The target is alanine--tRNA ligase from Pseudomonadota: MLRSTPEQAAAKVDALLQRGKDLEKELAAAKQALATGQSADHSDAVEEVAGIKVLATRMDGADAKTLRDAVDKFKDKLQNAVIVLGSVDDGKVRLAAGVTKNNTDKVRAGDLIKPVAEQVGGKGGGRPDFAQAGGSDATKLDEALKSVSAWVAEQLS

The starting design is a 66-residue minibinder: SDEEYRSLEKAIEDYEDMVEESKDEEAKELIEKAKKLFENYDGEDFEKVEREILKILEKIFDILFT

The predicted pose of the binder on its target:
Amino acid sequence: MLRSTPEQAAAKVDALLQRGKDLEKELAAAKQALATGQSADHSDAVEEVAGIKVLATRMDGADAKTLRDAVDKFKDKLQNAVIVLGSVDDGKVRLAAGVTKNNTDKVRAGDLIKPVAEQVGGKGGGRPDFAQAGGSDATKLDEALKSVSAWVAEQLS
Amino acid sequence: SDEEYRSLEKAIEDYEDMVEESKDEEAKELIEKAKKLFENYDGEDFEKVEREILKILEKIFDILFT
Repeated sequence: MLRSTPEQAAAKVDALLQRGKDLEKELAAAKQALATGQSADHSDAVEEVAGIKVLATRMDGADAKTLRDAVDKFKDKLQNAVIVLGSVDDGKVRLAAGVTKNNTDKVRAGDLIKPVAEQVGGKGGGRPDFAQAGGSDATKLDEALKSVSAWVAEQLS
Repeated sequence: SDEEYRSLEKAIEDYEDMVEESKDEEAKELIEKAKKLFENYDGEDFEKVEREILKILEKIFDILFT
């Protein structure tokens, strides 16, 4: 209950607005940390295709920046890899794909992401080493991610 | 940090390329706004500038890919 002069009430409103902004920032950061923490152990999800590691897995709740950062982290961890990460947040699908530089002449992230995006009802594009996509059909995400290894195998044959 | 600065710079460049190909006028306006914010960064409070730019990039993402 506020029992303040007009000037004191205005200052209190400003402080509450700032606290609200701070809490929103903290919530957003916690959501991204939770998304990455739930996906921290991916050793069982990594497949090998013709000597190249393929990781195609979910990171639900992750925004586009978080997916991009995670792709870069997995490139460093795996060193010789094709990576696709997908998230569902509020019914929307986001995808990010990465290909380590030693493989971009054989497998291009921008080419890989397009058939994955089509399966989730979206569009995608990018560079040989990094691509992004969105989608509207979260129910197809698991199937789309599972298709990555076969697609990569076809490029390498 | 220097890593975050370079990461944001690269993200802006990647989006700029995709926006140019898209022919979408709203996305073009948004990427120019993001570039101006990045170029005008004066060394104070990088987290705030980064957050503003990332919000713009999210709008571009929605335009291009959804």

The site combines a helical surface, carrying target Ala64, Lys65 and Arg68, with glycine-rich strands that present Arg94, Lys123 and Arg127. The binder's first helix forms salt bridges through Asp14 and Asp17, among others, while its third helix lays Phe61 and Phe65 against the strands. All structures and binding outcomes here are computed predictions, not measurements.

## Variant 1: L54Y/L64T

L54Y/L64T, compared with the starting design, is predicted to reduce affinity. Binder Leu54 rests against target Lys65, whereas the tyrosine meets Arg127 in a different binding pose. Binder Thr64 loses the leucine's faint contact with target Lys123. Either mutation could be responsible, and the starting design remains the current lead.

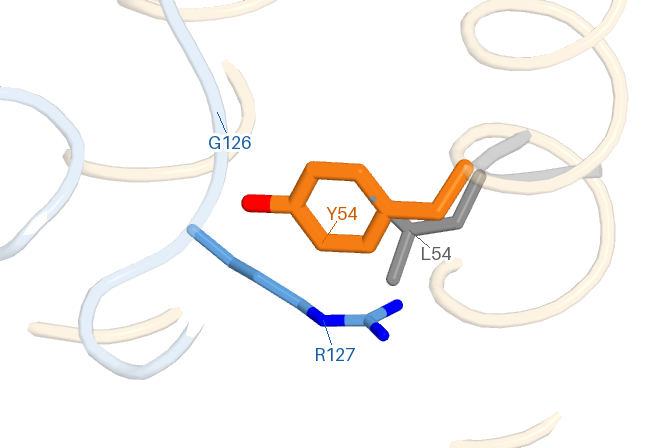
L54Y near target Gly126 and Arg127, with the old binder overlaid on the new pose, the old side chain gray, the new one orange and target residues blue. In every panel, a dashed line is a polar contact in that particular model; the text goes by what most predictions agree on, which may be fewer bonds.

## Variant 2: L64Y

I'd call L64Y a loser for predicted binding. The tyrosine packs against target Lys123, which binder Leu64 only grazes. That added contact does not explain the decline, and leucine stays.

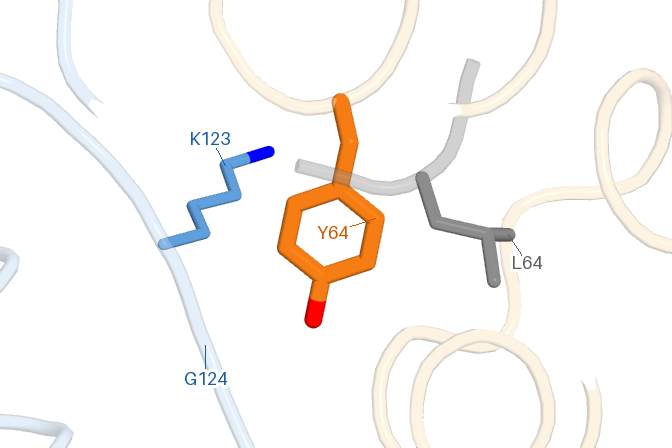
L64Y beside target Lys123 and Gly124.

## Variant 3: E58N

E58N has essentially no effect on modelled binding. Binder Glu58, in the third helix, forms a salt bridge with target Arg94 but also sits near the negatively charged Asp63. Asparagine gives up both attraction and repulsion, which may roughly cancel. Binder Met18 also gains contact with target Gly126. The mutation is not kept.

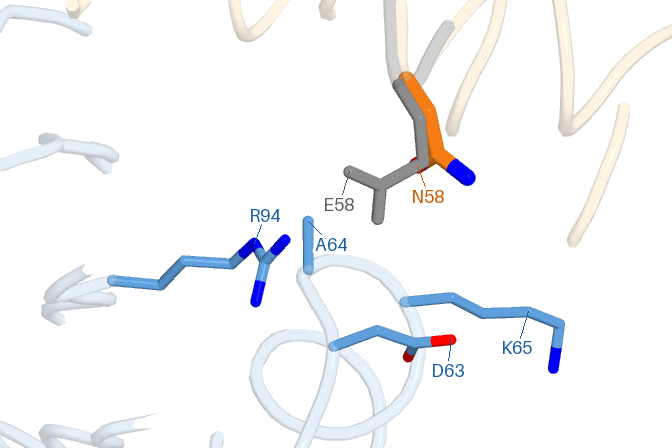
E58N with target Asp63, Ala64, Lys65 and Arg94.

## Variant 4: T66L

T66L is predicted to enhance affinity over the current lead. Threonine at the binder's C-terminus has no stable partner, while leucine settles against target Lys92, Gly134 and Gly135. A larger nonpolar side chain plausibly suits the exposed glycine backbone and the hydrocarbon stem of the lysine. T66L is carried forward.

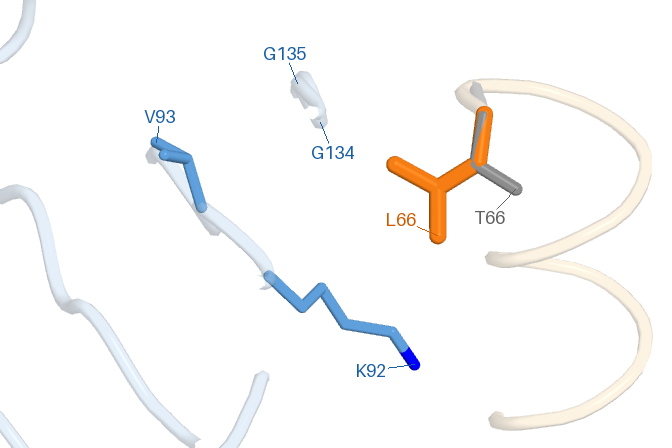
T66L with target Lys92, Val93, Gly134 and Gly135.

## Variant 5: A11F/E21Q

I'd call A11F/E21Q a heavy loser for computed binding. In the binder's first helix, Ala11 lightly touches target Arg68 and Glu21 has no consistent contact. The variant cannot be placed reliably on the target, so there are no new contacts to interpret. Both mutations are dropped.

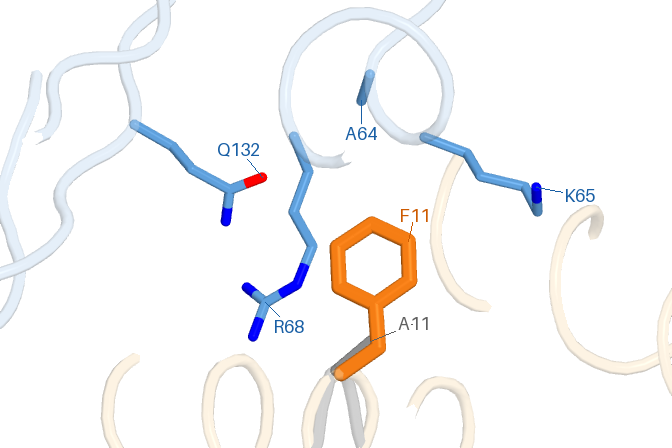
A11F overlaid on the earlier pose, near target Ala64, Lys65, Arg68 and Gln132.

## Variant 6: A11F

A11F alone sharply weakens predicted binding, again leaving no dependable pose. It is therefore enough to cause a large loss without E21Q. In this sequence, the bulky ring may be hard to accommodate where alanine just reaches target Arg68. The current lead is unchanged.

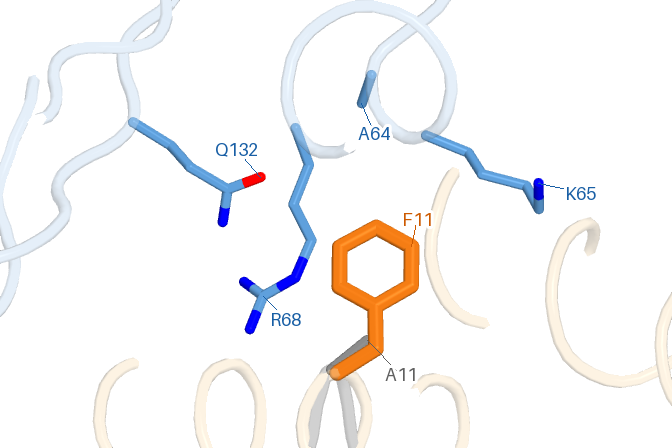
A11F placed on the earlier pose, with target Ala64, Lys65, Arg68 and Gln132.

## Variant 7: M18F

M18F is predicted to preserve affinity. Binder Met18, in the first helix, only brushes target Gly125 and Gln132, whereas phenylalanine lies against both, plus Gly126 and Phe130. Binder Ser7 gains a hydrogen bond to target Asp69, and binder Asp14 meets target Phe130. The broader contact brings no clear benefit, and the mutation is not adopted here.

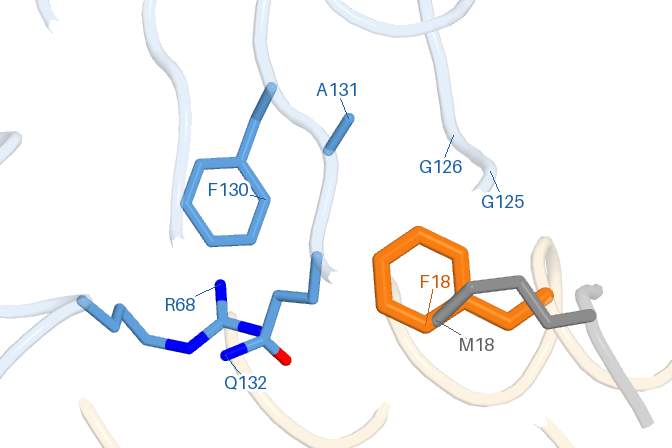
M18F among target Arg68, Gly125, Gly126, Phe130, Ala131 and Gln132.

## Variant 8: D17E

I'd call D17E neutral for predicted binding. Binder Asp17 forms a salt bridge with target Arg127, while the longer glutamate makes only glancing contact. This suggests that the bridge adds little, perhaps because binder Asp14 also pairs with that arginine. Aspartate stays.

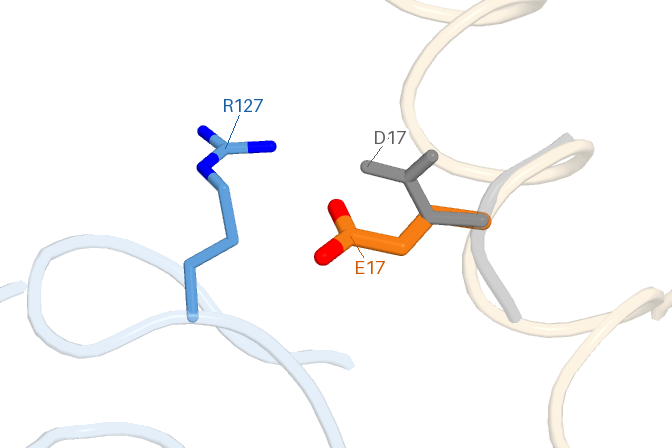
D17E beside target Arg127.

## Variant 9: E47D

E47D leaves computed binding about the same. The shorter acid, in the binder's third helix, keeps the salt bridge to target Lys25, so either length appears to serve. Binder Phe61 loses contact with target Ala64 at no evident cost. The current lead retains Glu47.

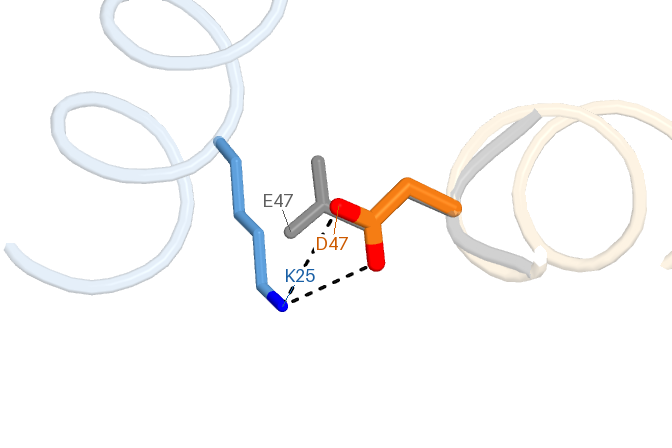
E47D near target Lys25, with the old binder overlaid on the new pose.

## Variant 10: D14A

D14A, compared with the current lead, is predicted to reduce affinity. Binder Asp14 forms salt bridges with target Arg68 and Arg127, linking the helical and strand sides of the site. Alanine has no charge and scarcely reaches Arg127. Losing those bridges is the likely cost, and Asp14 stays.

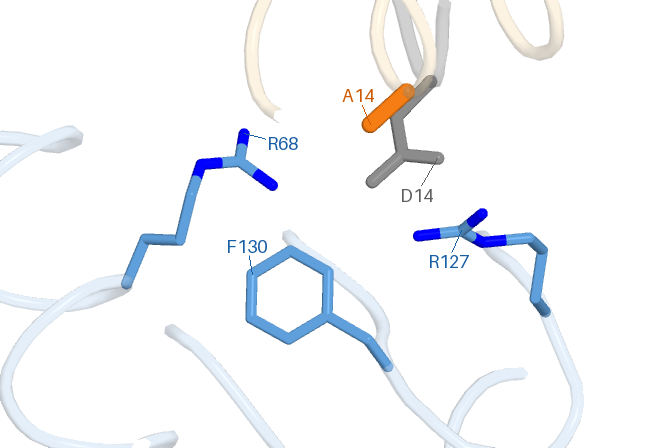
D14A with target Arg68, Arg127 and Phe130.

## Variant 11: F65Q

I'd call F65Q a loser by a wide margin in the predictions. Binder Phe65 covers target Lys123, Gly124, Gln132 and Ala133, and its backbone hydrogen-bonds to that of Lys123. With glutamine, no convincing pose emerges. A flexible polar side chain probably cannot replace a flat ring on these strands, and the mutation is discarded.

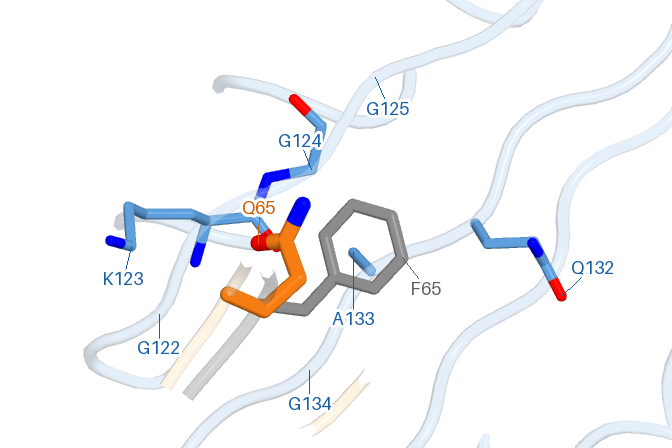
F65Q overlaid on the earlier pose, near target Lys123, Gly124, Gln132 and Ala133.

## Variant 12: F65N

F65N greatly weakens modelled binding. The binder adopts a different pose, in which Asn65 makes a backbone hydrogen bond with target Lys92 and the phenylalanine's contacts are gone. Both amides fare badly here, pointing to a need for substantial nonpolar surface. Phe65 stays.

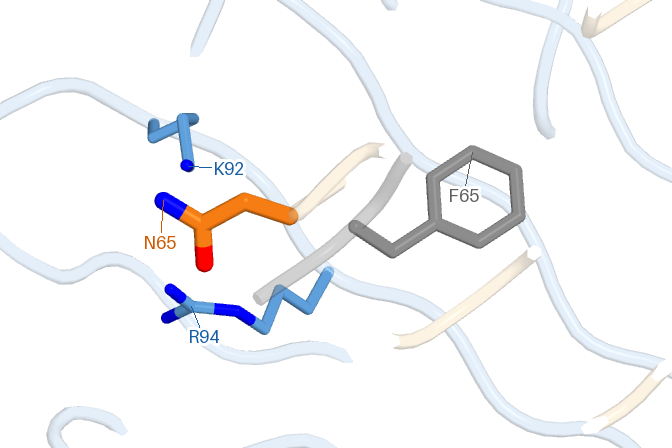
F65N near target Lys92 and Arg94, with the old binder overlaid on the new pose.

## Variant 13: K10R/M18F

K10R/M18F is expected to preserve affinity. In the binder's first helix, Arg10 adds a salt bridge to target Asp72 but, like the lysine, remains near the positively charged Arg68. Binder Phe18 again spreads over the strands, now including target Ala131. Binder Glu47 packs against target Lys25, and binder Arg51 is no longer close to that like charge. These apparently helpful changes do not explain the flat result, and the pair is not adopted.

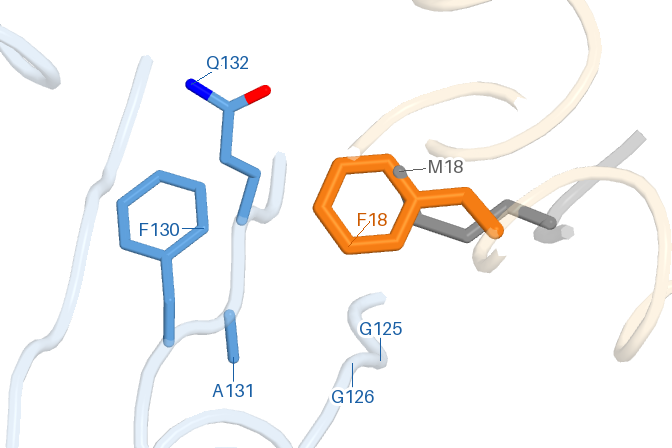
M18F with target Gly125, Gly126, Phe130, Ala131 and Gln132.

## Variant 14: A11F/M18F

I'd call A11F/M18F a big winner for predicted binding. Where alanine barely reaches target Arg68, binder Phe11 lies against Ala64, Lys65 and Arg68. Binder Phe18 replaces the methionine's light touch with packing across target Gly125, Gly126, Phe130, Ala131 and Gln132. Binder Ser7 gains hydrogen bonds to target Lys65 and Asp69, and binder Asp14 meets target Phe130. Binder Tyr15 and Phe61 lose their packing against target Gln132 and Ala64, respectively.

On the same background, A11F alone is strongly unfavorable and M18F alone is neutral, so the gain belongs to the combination. The positions lie two turns apart on one helical face, and Phe18 may seat the helix so that Phe11 can fit. This variant becomes the current lead.

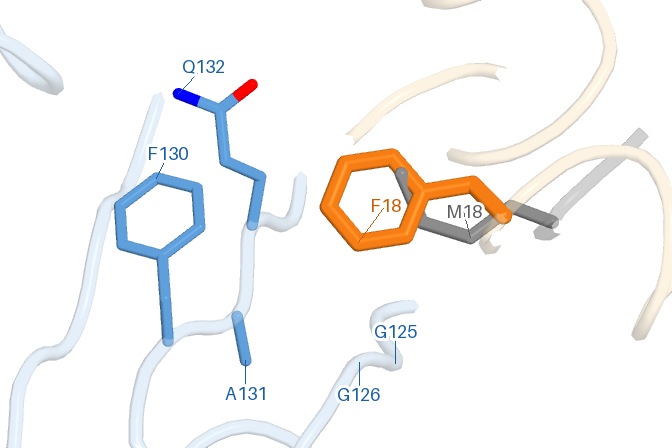
M18F beside target Gly125, Gly126, Phe130, Ala131 and Gln132.

## Variant 15: E21V/D62R

E21V/D62R severely weakens computed binding and leaves no trustworthy pose. In the current lead, binder Glu21 only skims target Gly126, while binder Asp62, in the third helix, forms a salt bridge with target Lys92. Reversing the charge beside that lysine is a plausible cause, but neither mutation is tested alone. Neither is kept.

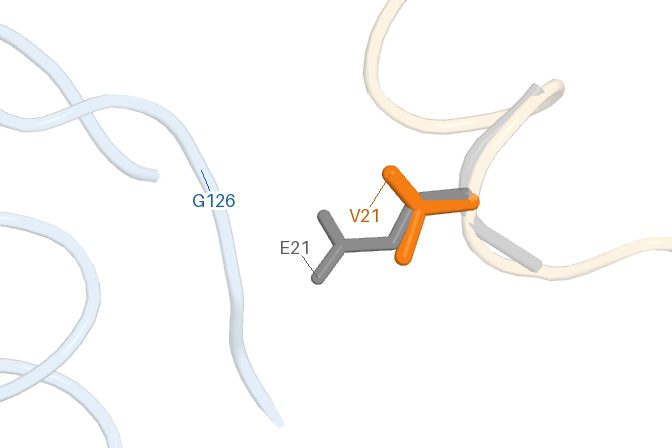
E21V overlaid on the earlier pose, near target Gly126.

## Variant 16: F61Q

F61Q is predicted to reduce affinity relative to the current lead. Binder Phe61 rests on target Arg94, Ala133 and Gly134, whereas glutamine only grazes Ala64 and Arg94. Binder Phe18 and Leu66 also lose contact with target Ala131 and Lys92, respectively, although binder Leu8 gains contact with target Lys65. The ring probably supplies nonpolar packing that the amide cannot, and Phe61 stays.

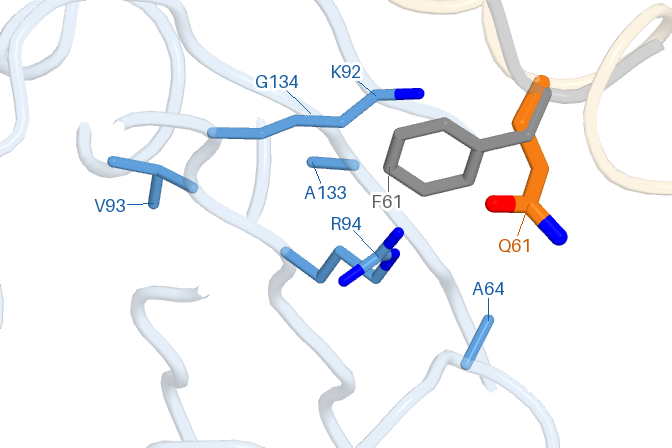
F61Q with target Ala64, Lys92, Arg94, Ala133 and Gly134.

## What the predictions favor

The best design overall carries A11F/M18F/T66L and is predicted to bind far better than the start, with a confidently modelled interface: SDEEYRSLEKFIEDYEDFVEESKDEEAKELIEKAKKLFENYDGEDFEKVEREILKILEKIFDILFL

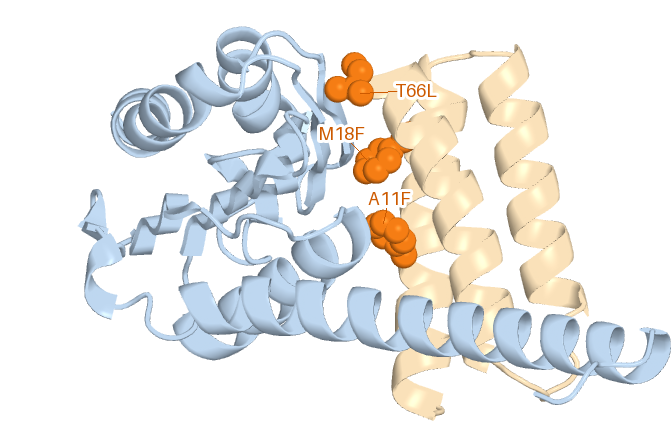
The whole final complex, with the target pale blue, the binder pale orange and the side chains changed by A11F/M18F/T66L as orange spheres.

The predictions favor large nonpolar side chains over the target's glycine- and alanine-rich strands. Binder Phe61 and Phe65 supply this packing, and Leu66 extends it. On the first helix, Phe11 and Phe18 are favored together, covering the target's helical surface and strands, respectively.

Around these residues, the target's basic side chains suit acidic partners. Binder Asp14, between target Arg68 and Arg127, has the clearest support, and binder Asp62 is worth retaining on less direct evidence. Binder positions 17, 47 and 58 each tolerate the modest substitution tried.

The predictions argue against polar amides at binder positions 61 and 65, alanine at 14, tyrosine at 64, and Phe11 without Phe18. L54Y/L64T and E21V/D62R are disfavored as pairs, with the individual contributions unresolved. Extra contacts alone do not reliably improve predicted binding, and a mutation that fares poorly by itself may still help alongside a neighbor on the same helical face.